# How a small binder meets a pyrophosphatase: substitutions at a helix, a strand and a loop

A histidine on a surface helix gives this site its character: it is aromatic yet polar, so a binder can cover its ring or hydrogen-bond to it. It belongs to dTTP/UTP pyrophosphatase from an Omnitrophica bacterium, an enzyme that cleaves nucleoside triphosphates; the sequence shown may be one domain of it. The binder is a minibinder of 81 residues.

Target: MEKEIILASRSPRRKELLKNTGLRFKVIPSSIDEIAASCLAPEHHAIHLALSKAEEVAKRHGRGIIIAADTIVVFHNKIFGKPRDIAHAEKMLASLSGTTHYVYTAIAVIDAKTGKRIVDIDKTKITTRKIPVSQIKVLALRNHDKAGGYAVQENADILVKKMQGDYYNVVGLPLSKLKKVLALFSVEIKDT

Starting binder: QEDDSYILDQAGVDIWFAVQNNFASAVENGDAEAFLDEVERAARALKNPRSVEFFSSIIKRLRELARDPRITYEELKRILR

Co-folded model of the target and the binder:
């Protein structure tokens, strides 16, 4: 019997990335409150949220393999989460412009029937170009729903000077690590 | 030594949920140090060094929070949600 796969994410980018692996799945978004208050180290924060999202959907749905993720941008040990609004996104982009910082994406996979739970996290080092002020407004308008207020998929030419690590991790779903984790649940996906 | 297939397996996740569910109460009841000693003991038995390092880091931070006289039960619950 084929295992039901559920992506516990509203992110169009995560949906697209997972779709491109050939995996069949449903989308059931998590309903947890993602408050970005940090007395924990950034890595702990991302792992905690990914696991909490997966657990919430696993409990509510009660079956299938639940995949959740959480993406954060970290600069000088400060988490740059999802902007509150476009003005906040502009401020975040201005702070991250011309810097070297990290993108972390944690993934959590839960078999809702058995309770099996596996977590991993990936880290990519990003060096951004100095972004002209006129471009900051455009990027913030288009990408204020993303951690740090930027997206590399659409804007690599004006945004990224250097990237050290997995591109898909920066987009929001580290496919190489996800493949290894899903194998522990006897779910195979294509290389991309 | 390093297994890059995961940072937390089932045993690691179980320890994390125990922390998430019980730490604030342990602080409120004056049991935080004993609770964290048990967490540390369980975490040191994990197979993957990445898991052991994860818990070593978080336990250090949680001990700091437990020793802070300004920390409230509500703040601890919020931090670990």
């Amino acid at each position: 019997m084929e295992k039901e796969i559920i992506l516990a994410s509203r992110s169009p980018r995560r949906k697209e990335l997972l779709k491109n692996t050939g995996l069949r799945f449903k989308v059931i978004p998590s309903s947890i409150d993602e408050i970005a208050a940090s007395c924990l180290a950034p890595e702990h924060h991302a792992i905690h949220l990914a696991l909490s999202k997966a657990e919430e959907v696993a409990k509510r749905h009660g079956r299938g393999i639940i995949i959740a993720a959480d993406t954060i941008v970290v600069f000088h040990n400060k988490i740059f989460g999802k902007p509150r609004d476009i003005a906040h996104a502009e401020k975040m982009l201005a702070s991250l412009s011309g810097t070297t910082h990290y993108v972390y994406t944690a993934i959590a996979v839960i078999d809702a029937k058995t309770g099996k739970r596996i977590v991993d996290i990936d880290k990519t080092k990003i060096t951004t170009r100095k972004i002209p002020v006129s471009q900051i407004k455009v990027l913030a308008l288009r990408n204020h729903d993303k951690a740090g207020g930027y997206a590399v998929q659409e804007n690599a030419d004006i945004l990224v000077k250097k990237m050290q690590g997995d591109y898909y991790n920066v987009v929001g779903l580290p496919l190489s690590k996800l493949k290894k984790v899903l194998a522990l649940f006897s779910v195979e996906i294509k290389d991309t | 030594q390093e297994d890059d297939s995961y940072i937390l397996d089932q045993a690691g996740v179980d320890i994390w949920f125990a922390v998430q569910n019980n730490f604030a109460s342990a602080v409120e009841n004056g049991d935080a140090e004993a609770f964290l000693d048990e967490v540390e003991r369980a975490a040191r038995a994990l197979k993957n060094p990445r898991s052991v390092e994860f818990f070593s880091s978080i336990i250090k931070r949680l001990r700091e929070l437990a020793r802070d006289p300004r920390i409230t039960y509500e703040e601890l619950k919020r931090i670990l949600r």

The histidine is target H48. Around it lie H44, I47, L51 and E55 on helices, the strand from G115 to I121, and a loop containing C39 and L40. The starting binder runs its first loop along the strand, sets helix 1 against L51, E55 and R117, and lays helix 3 over H44 and C39.

The structures are computed models, and the changes in binding are a model's predictions, not laboratory observations. Each mutant is compared with the template, the best design up to that point.

## L80F

Binder L80, on helix 4, makes a hydrogen bond from its backbone to target H48. The substitution puts phenylalanine there.

The mutant is predicted to strengthen binding, and it becomes the template. F80 now rests its side chain against H48. A likely reason is that the larger aromatic ring covers more of the histidine.

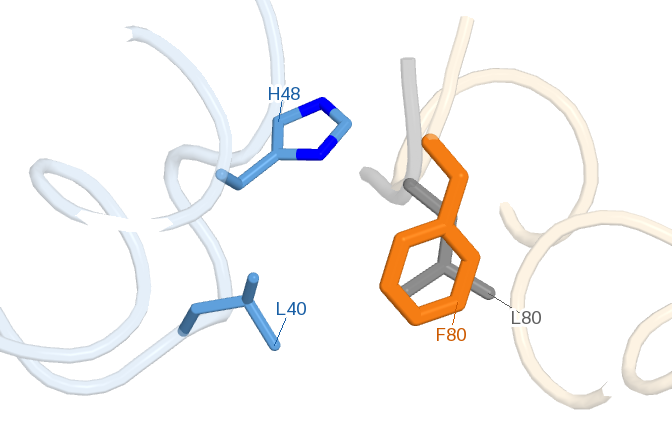
L80F, with the old side chain in gray, the new one in orange, and target residues L40 and H48 in blue. In every panel, a dashed line is a polar contact in that particular model; the text goes by what most predictions agree on, which may be fewer bonds.

## I7N with R61V

Binder I7, in the first loop, lies against target I47, V119 and D120, and its backbone bonds to V119 and D120. On helix 3, the side chain of R61 hydrogen-bonds to the backbone of target C39. Asparagine replaces the first and valine the second.

Together they are predicted to weaken binding severely, so the template stands. The model cannot place either new residue reliably. Asparagine probably suits the nonpolar surroundings of position 7 poorly, but the pair doesn't show how the loss divides.

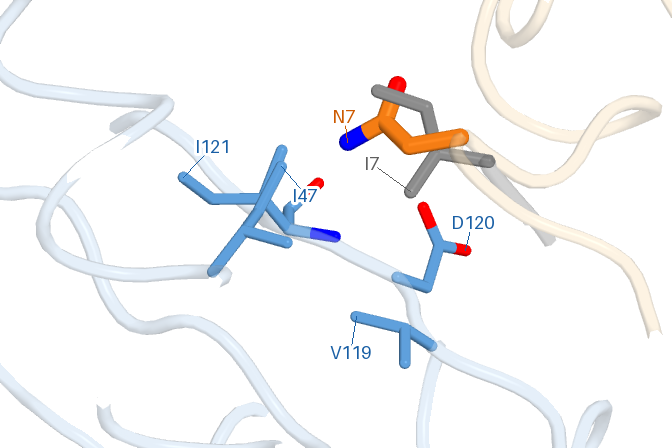
I7N, drawn with target residues I47, V119, D120 and I121.

## Y6I

Binder Y6 sits in the first loop against target I118. Isoleucine takes its place.

Predicted binding stays about the same, and the template is kept. I6 touches I118, D120, V181 and L184, and neighboring I7 reaches I121. In exchange, D4 loses a salt bridge with target K177, and backbone hydrogen bonds from I7 to V119 and from Q10 to R117 disappear. The gains and losses may roughly cancel.

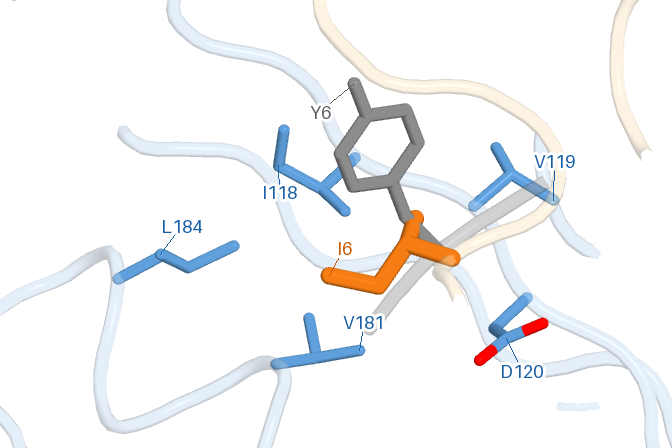
Y6I, drawn with target residues I118, V119, D120, V181 and L184.

## F54P with R81Q

Binder F54, on helix 3, covers target H44 and I47, while R81, near the chain's end, only grazes H48. This mutant has proline at 54 and glutamine at 81.

It is predicted to weaken binding drastically, and the template is unchanged. P54 keeps only a backbone hydrogen bond to H44, and Q81 makes slight contact with D33, I35 and H48. Proline commonly disrupts helices and lacks the phenyl ring, so it is a plausible main cause, though not an isolated one.

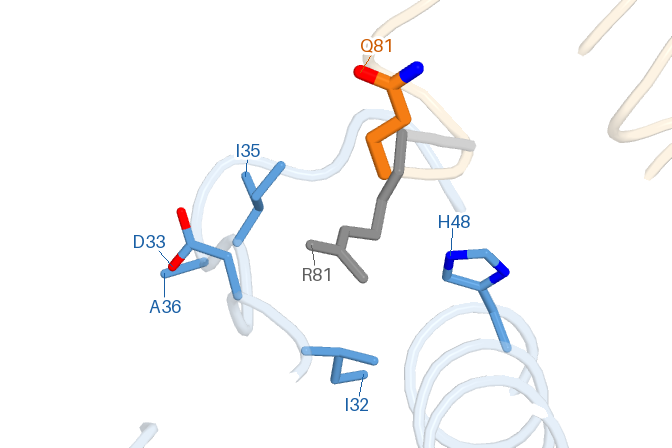
R81Q, drawn with target residues I32, D33, I35, A36 and H48.

## L8I

Binder L8 pairs its backbone with target V119 and lays its side chain on the same residue. Isoleucine is the same size but branches closer to the backbone.

Alone, this substitution is predicted to weaken binding, so it is not carried forward. I8 retains both contacts with V119, while the neighboring I7 loses its backbone hydrogen bond to D120. The change of shape may disturb the loop, but the contacts give only a thin explanation.

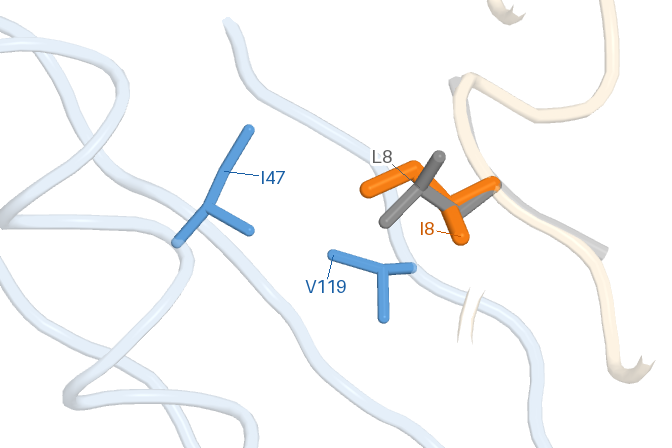
L8I, drawn with target residues I47 and V119.

## L8I with F54M

Here isoleucine at position 8 returns alongside methionine at 54, where the template's F54 covers target H44 and I47.

Again the mutant is predicted to weaken binding, and the template remains. M54 touches H44 but not I47, although binder W16 now reaches both. D4 loses its salt bridge with K177, and S57 its hydrogen bond to H44. Since L8I is unfavorable in the model by itself, what methionine adds is unclear.

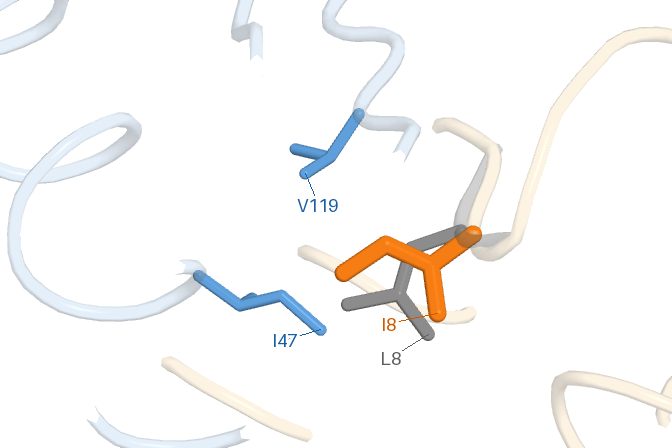
L8I in the mutant that also carries F54M, drawn with target residues I47 and V119.

## I58L with F80Y

Binder I58, on helix 3, contacts target L40 and H44; F80 lies on H48. Leucine and tyrosine replace them.

The pair is predicted to weaken binding, leaving the template in place. L58 keeps H44 but loses L40, whereas Y80 moves from H48 to L40. I79 gains A37, and D4 loses K177. Tyrosine's added hydroxyl may fit poorly in a largely nonpolar contact, but neither substitution is tested separately here.

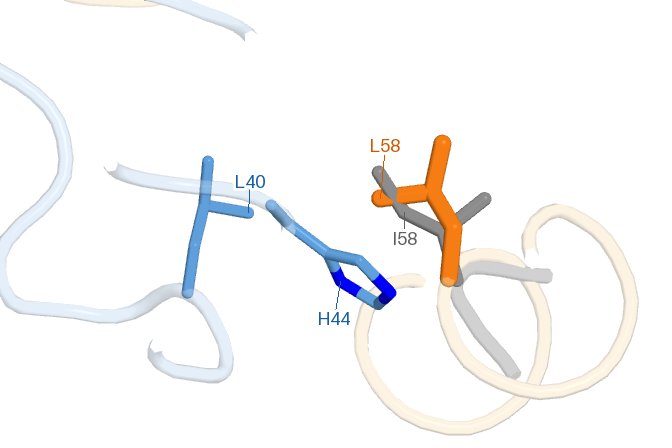
I58L, drawn with target residues L40 and H44.

## Q20N with R81H

Binder Q20, on helix 1, lies against target H48, which R81 touches only lightly. The substitutions are asparagine and histidine.

This mutant is predicted to bind about as well as the template, which is retained. N20 merely brushes H48, as expected from its shorter side chain, and H81 has slight contact with D33 and H48. The salt bridge from D4 to K177 is gone. These edge contacts may contribute little.

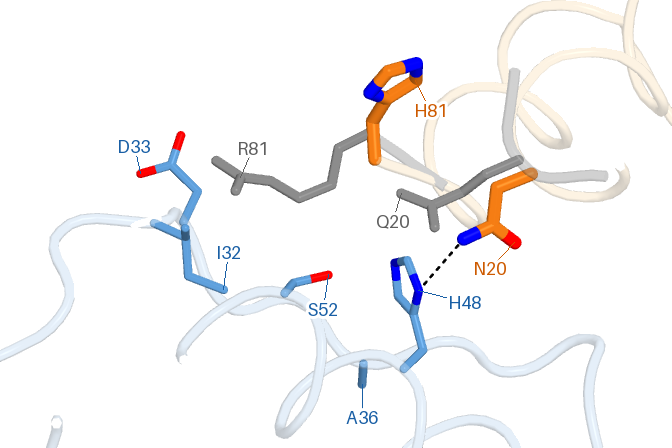
Q20N and R81H, drawn with target residues I32, D33, A36, H48 and S52.

## V13I with F54Y

Binder V13, on helix 1, contacts target L51 and R117, and F54 covers H44 and I47. Isoleucine and tyrosine add a carbon and a hydroxyl, respectively.

Binding is predicted to weaken greatly, so neither is adopted. Yet I13 adds contact with V119, and Y54 keeps its packing while gaining a hydrogen bond to H44. Elsewhere, S57 loses its bond to H44, D4 loses K177, and F80 trades H48 for L40. The added contacts do not account for the size of the predicted loss.

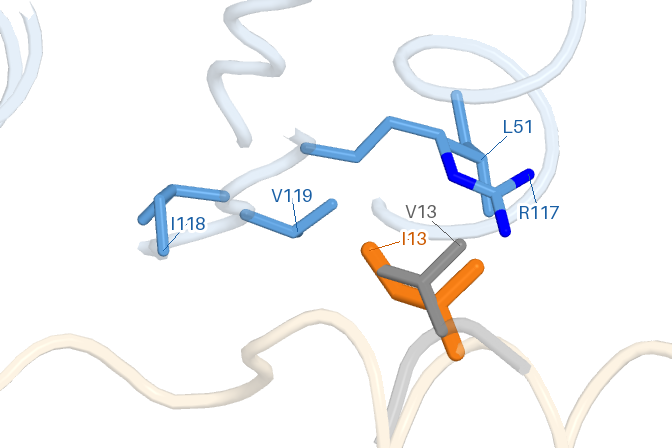
V13I, drawn with target residues L51, R117, I118 and V119.

## R50E

Binder R50, on helix 3, forms a salt bridge with target D120, although it also lies near the like-charged K177. Glutamate reverses its charge.

This single substitution is predicted to weaken binding severely, and the template holds. E50 has no lasting target contact. The likely reason is electrostatic: a negative side chain cannot form the salt bridge with D120 and would tend to be repelled by it.

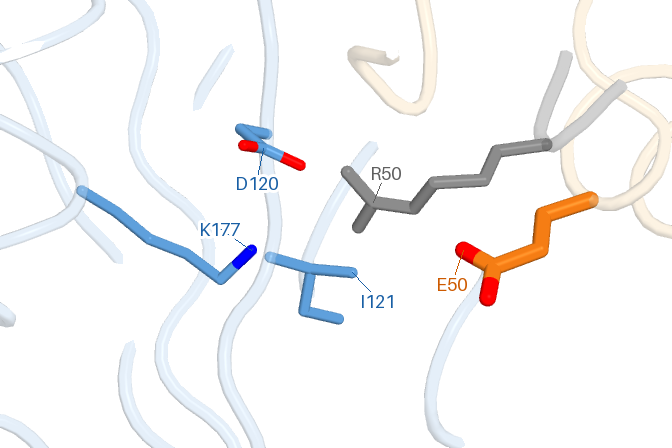
R50E, drawn with target residues D120, I121 and K177.

## N21R with I79A

Binder N21, on helix 1, has no stable target contact. I79, on helix 4, touches target C39 and L40. Arginine and alanine are substituted.

The pair is predicted to strengthen binding, and both changes enter the template. R21 still has no steady contact, and A79 only skims S38, C39, L40 and H48. F80 shifts from H48 to L40, W16 gains a hydrogen bond to H48, and Y6 reaches L184. Less bulk at 79 may permit that rearrangement, but neither substitution can be credited alone.

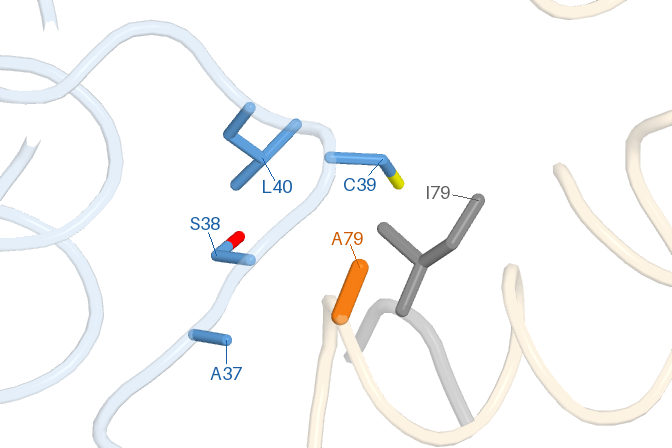
I79A, drawn with target residues A37, S38, C39 and L40.

## R81W

In the new template, binder R81 makes a backbone hydrogen bond to target H48. Tryptophan replaces its flexible, charged side chain with a bulky aromatic one.

On its own, this is predicted to weaken binding, and the template stays as it was. W81 barely meets H48 and lacks the backbone bond. A79 gains C39, while Y6 loses L184. The missing hydrogen bond may explain part of the drop.

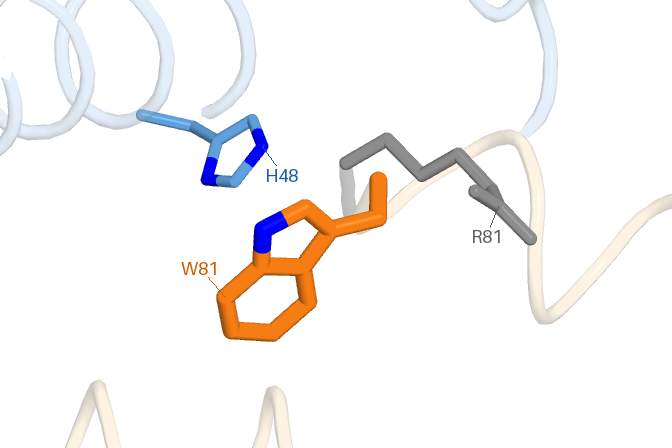
R81W, drawn with target residue H48.

## F17M with R50S

Binder F17, on helix 1, contacts target L51, E55 and R117; R50 bridges to D120. Methionine removes the ring at 17, and serine removes the charge at 50.

The mutant is predicted to weaken binding very strongly and is set aside. M17 retains E55 and R117 but not L51, and S50 has no steady contact. Losing the positive charge opposite D120 is a likely contributor, consistent with R50E, but methionine's share remains unknown.

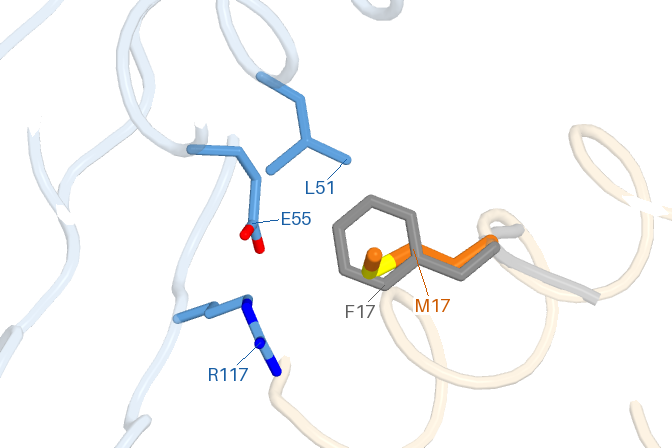
F17M, drawn with target residues L51, E55 and R117.

## F17Y with I58L

F17 has the same three target contacts in the template, and I58 touches H44. Tyrosine keeps the ring at 17 and adds a hydroxyl; leucine returns at 58.

This mutant is predicted to strengthen binding and becomes the template. Y17 hydrogen-bonds to E55 and R117 while still packing against both, though it gives up L51. L58 keeps H44. The hydroxyl probably suits these charged neighbors, but the result belongs to the pair.

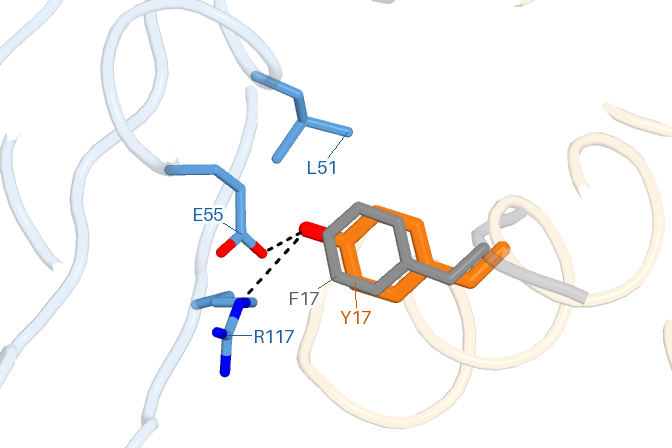
F17Y, drawn with target residues L51, E55 and R117.

## Q10I with L58W

Binder Q10, at the start of helix 1, bonds to the backbone of target R117 through both its own backbone and its side chain. L58 lies on H44. The replacements are isoleucine and tryptophan.

Predicted binding weakens greatly, so the template is kept. I10 preserves only the backbone pairing, since its side chain cannot hydrogen-bond. W58 still touches H44, but Y17 loses R117 and I7 loses its backbone bond to D120. The cost of each substitution is unresolved.

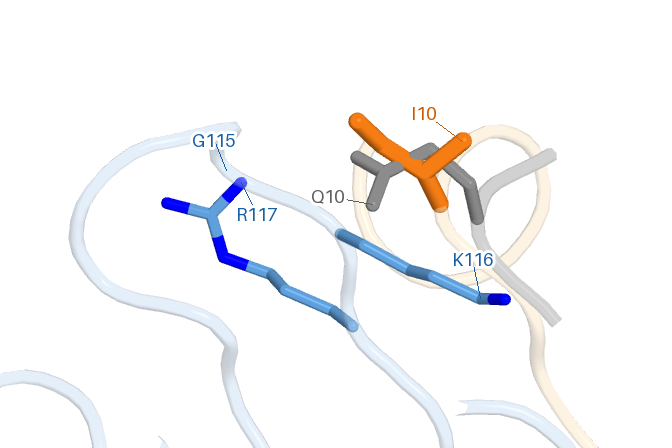
Q10I, drawn with target residues G115, K116 and R117.

## D4E with F80Y

Binder D4, in the first loop, forms a salt bridge with target K180, and F80 now lies against L40. Glutamate lengthens the first side chain; tyrosine returns at 80.

The two are predicted to weaken binding severely, and the template does not change. E4 finds no steady partner, whereas Y80 keeps L40. Y17 also loses its contacts with R117. Glutamate has the same charge, so its extra length may misplace it, but the substitutions are not separated.

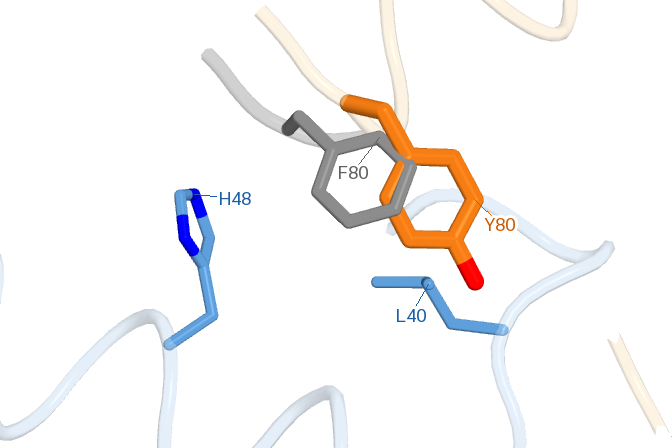
F80Y, drawn with target residues L40 and H48.

## Y6K with L65T

Binder Y6 touches target I118, and L65, on helix 3, touches C39. Lysine brings a charge to the first position, threonine a smaller, more polar side chain to the second.

The mutant is predicted to weaken binding drastically and is not carried forward. K6 contacts I118 and L184, and T65 still meets C39, but V13 loses L51. A charged group is probably a poor match for the nonpolar surface near position 6; threonine's part cannot be judged.

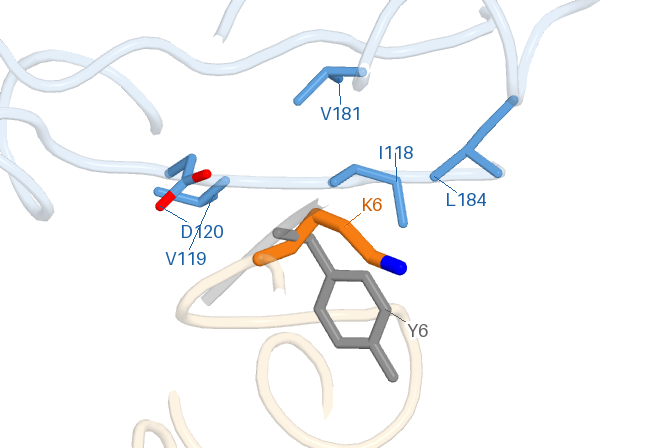
Y6K, drawn with target residues I118, V119, D120, V181 and L184.

## W16Y with Y17L

Binder W16, on helix 1, spans target H44, H48 and L51, while Y17 bonds to and packs against E55 and R117. Tyrosine and leucine replace them.

Binding is predicted to weaken severely, and the template survives. Y16 gains a hydrogen bond to H48 but loses H44; L17 only grazes L51, E55 and R117. Leucine cannot supply tyrosine's hydrogen bonds, a probable part of the loss, although both positions changed.

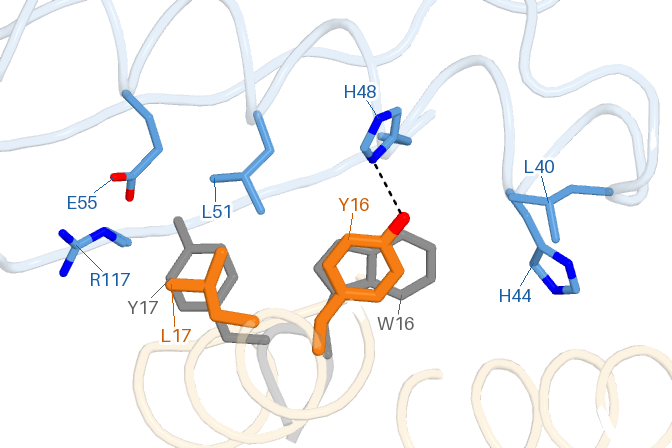
W16Y and Y17L, drawn with target residues L40, H44, H48, L51, E55 and R117.

## The final design

The best design is the F17Y with I58L mutant, which also carries L80F, N21R and I79A. Its binding is predicted to be far stronger than the starting binder's.

Final binder: QEDDSYILDQAGVDIWYAVQRNFASAVENGDAEAFLDEVERAARALKNPRSVEFFSSLIKRLRELARDPRITYEELKRAFR

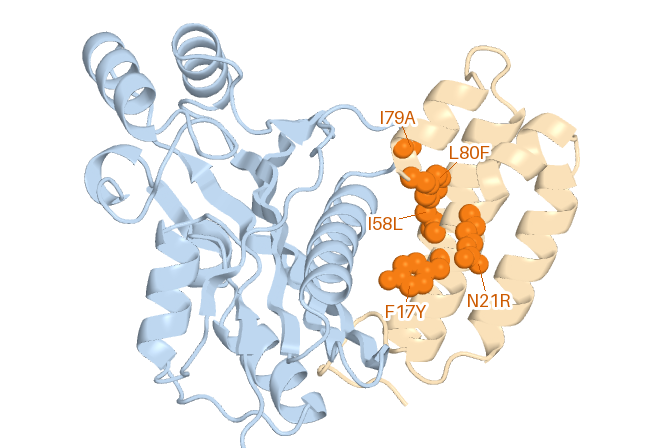
The whole final complex, with the target in pale blue, the binder in pale orange, and side chains that differ from the start as orange spheres.

## What this target wants from a binder

Along the target strand, the predictions favor a first loop that keeps its backbone pairing with V119 and D120. Leucine at binder position 8 is preferred to isoleucine, and I7 is best kept nonpolar, though its asparagine test was shared. Position 6 accepts tyrosine or isoleucine about equally; lysine fared badly in a pair. Q10 can use its side chain as well as its backbone at R117, and D4 offers a negative charge to K180.

The clearest electrostatic lesson is at position 50: keep a positive charge facing target D120. Reversing it is predicted to be very costly by itself, and removing it was equally unpromising in company.

Over the target helices, the predictions favor broad aromatic side chains: W16 across H44, H48 and L51, and F54 on H44 and I47. At 17, tyrosine combines a ring with hydrogen bonds to E55 and R117, though its benefit was seen only alongside I58L. That leucine appeared in both a weaker and a stronger predicted mutant, so position 58 remains ambiguous.

Near H48 and L40, phenylalanine at 80 is favored over leucine, while both tyrosine tests there were unfavorable but paired. Alanine at 79 is worth keeping with R21, without assigning credit to either. At 81, avoid bulky tryptophan. Above all, new contacts alone do not guarantee stronger predicted binding: a substitution should also preserve the strand pairing, the charge match and the aromatic cover around it.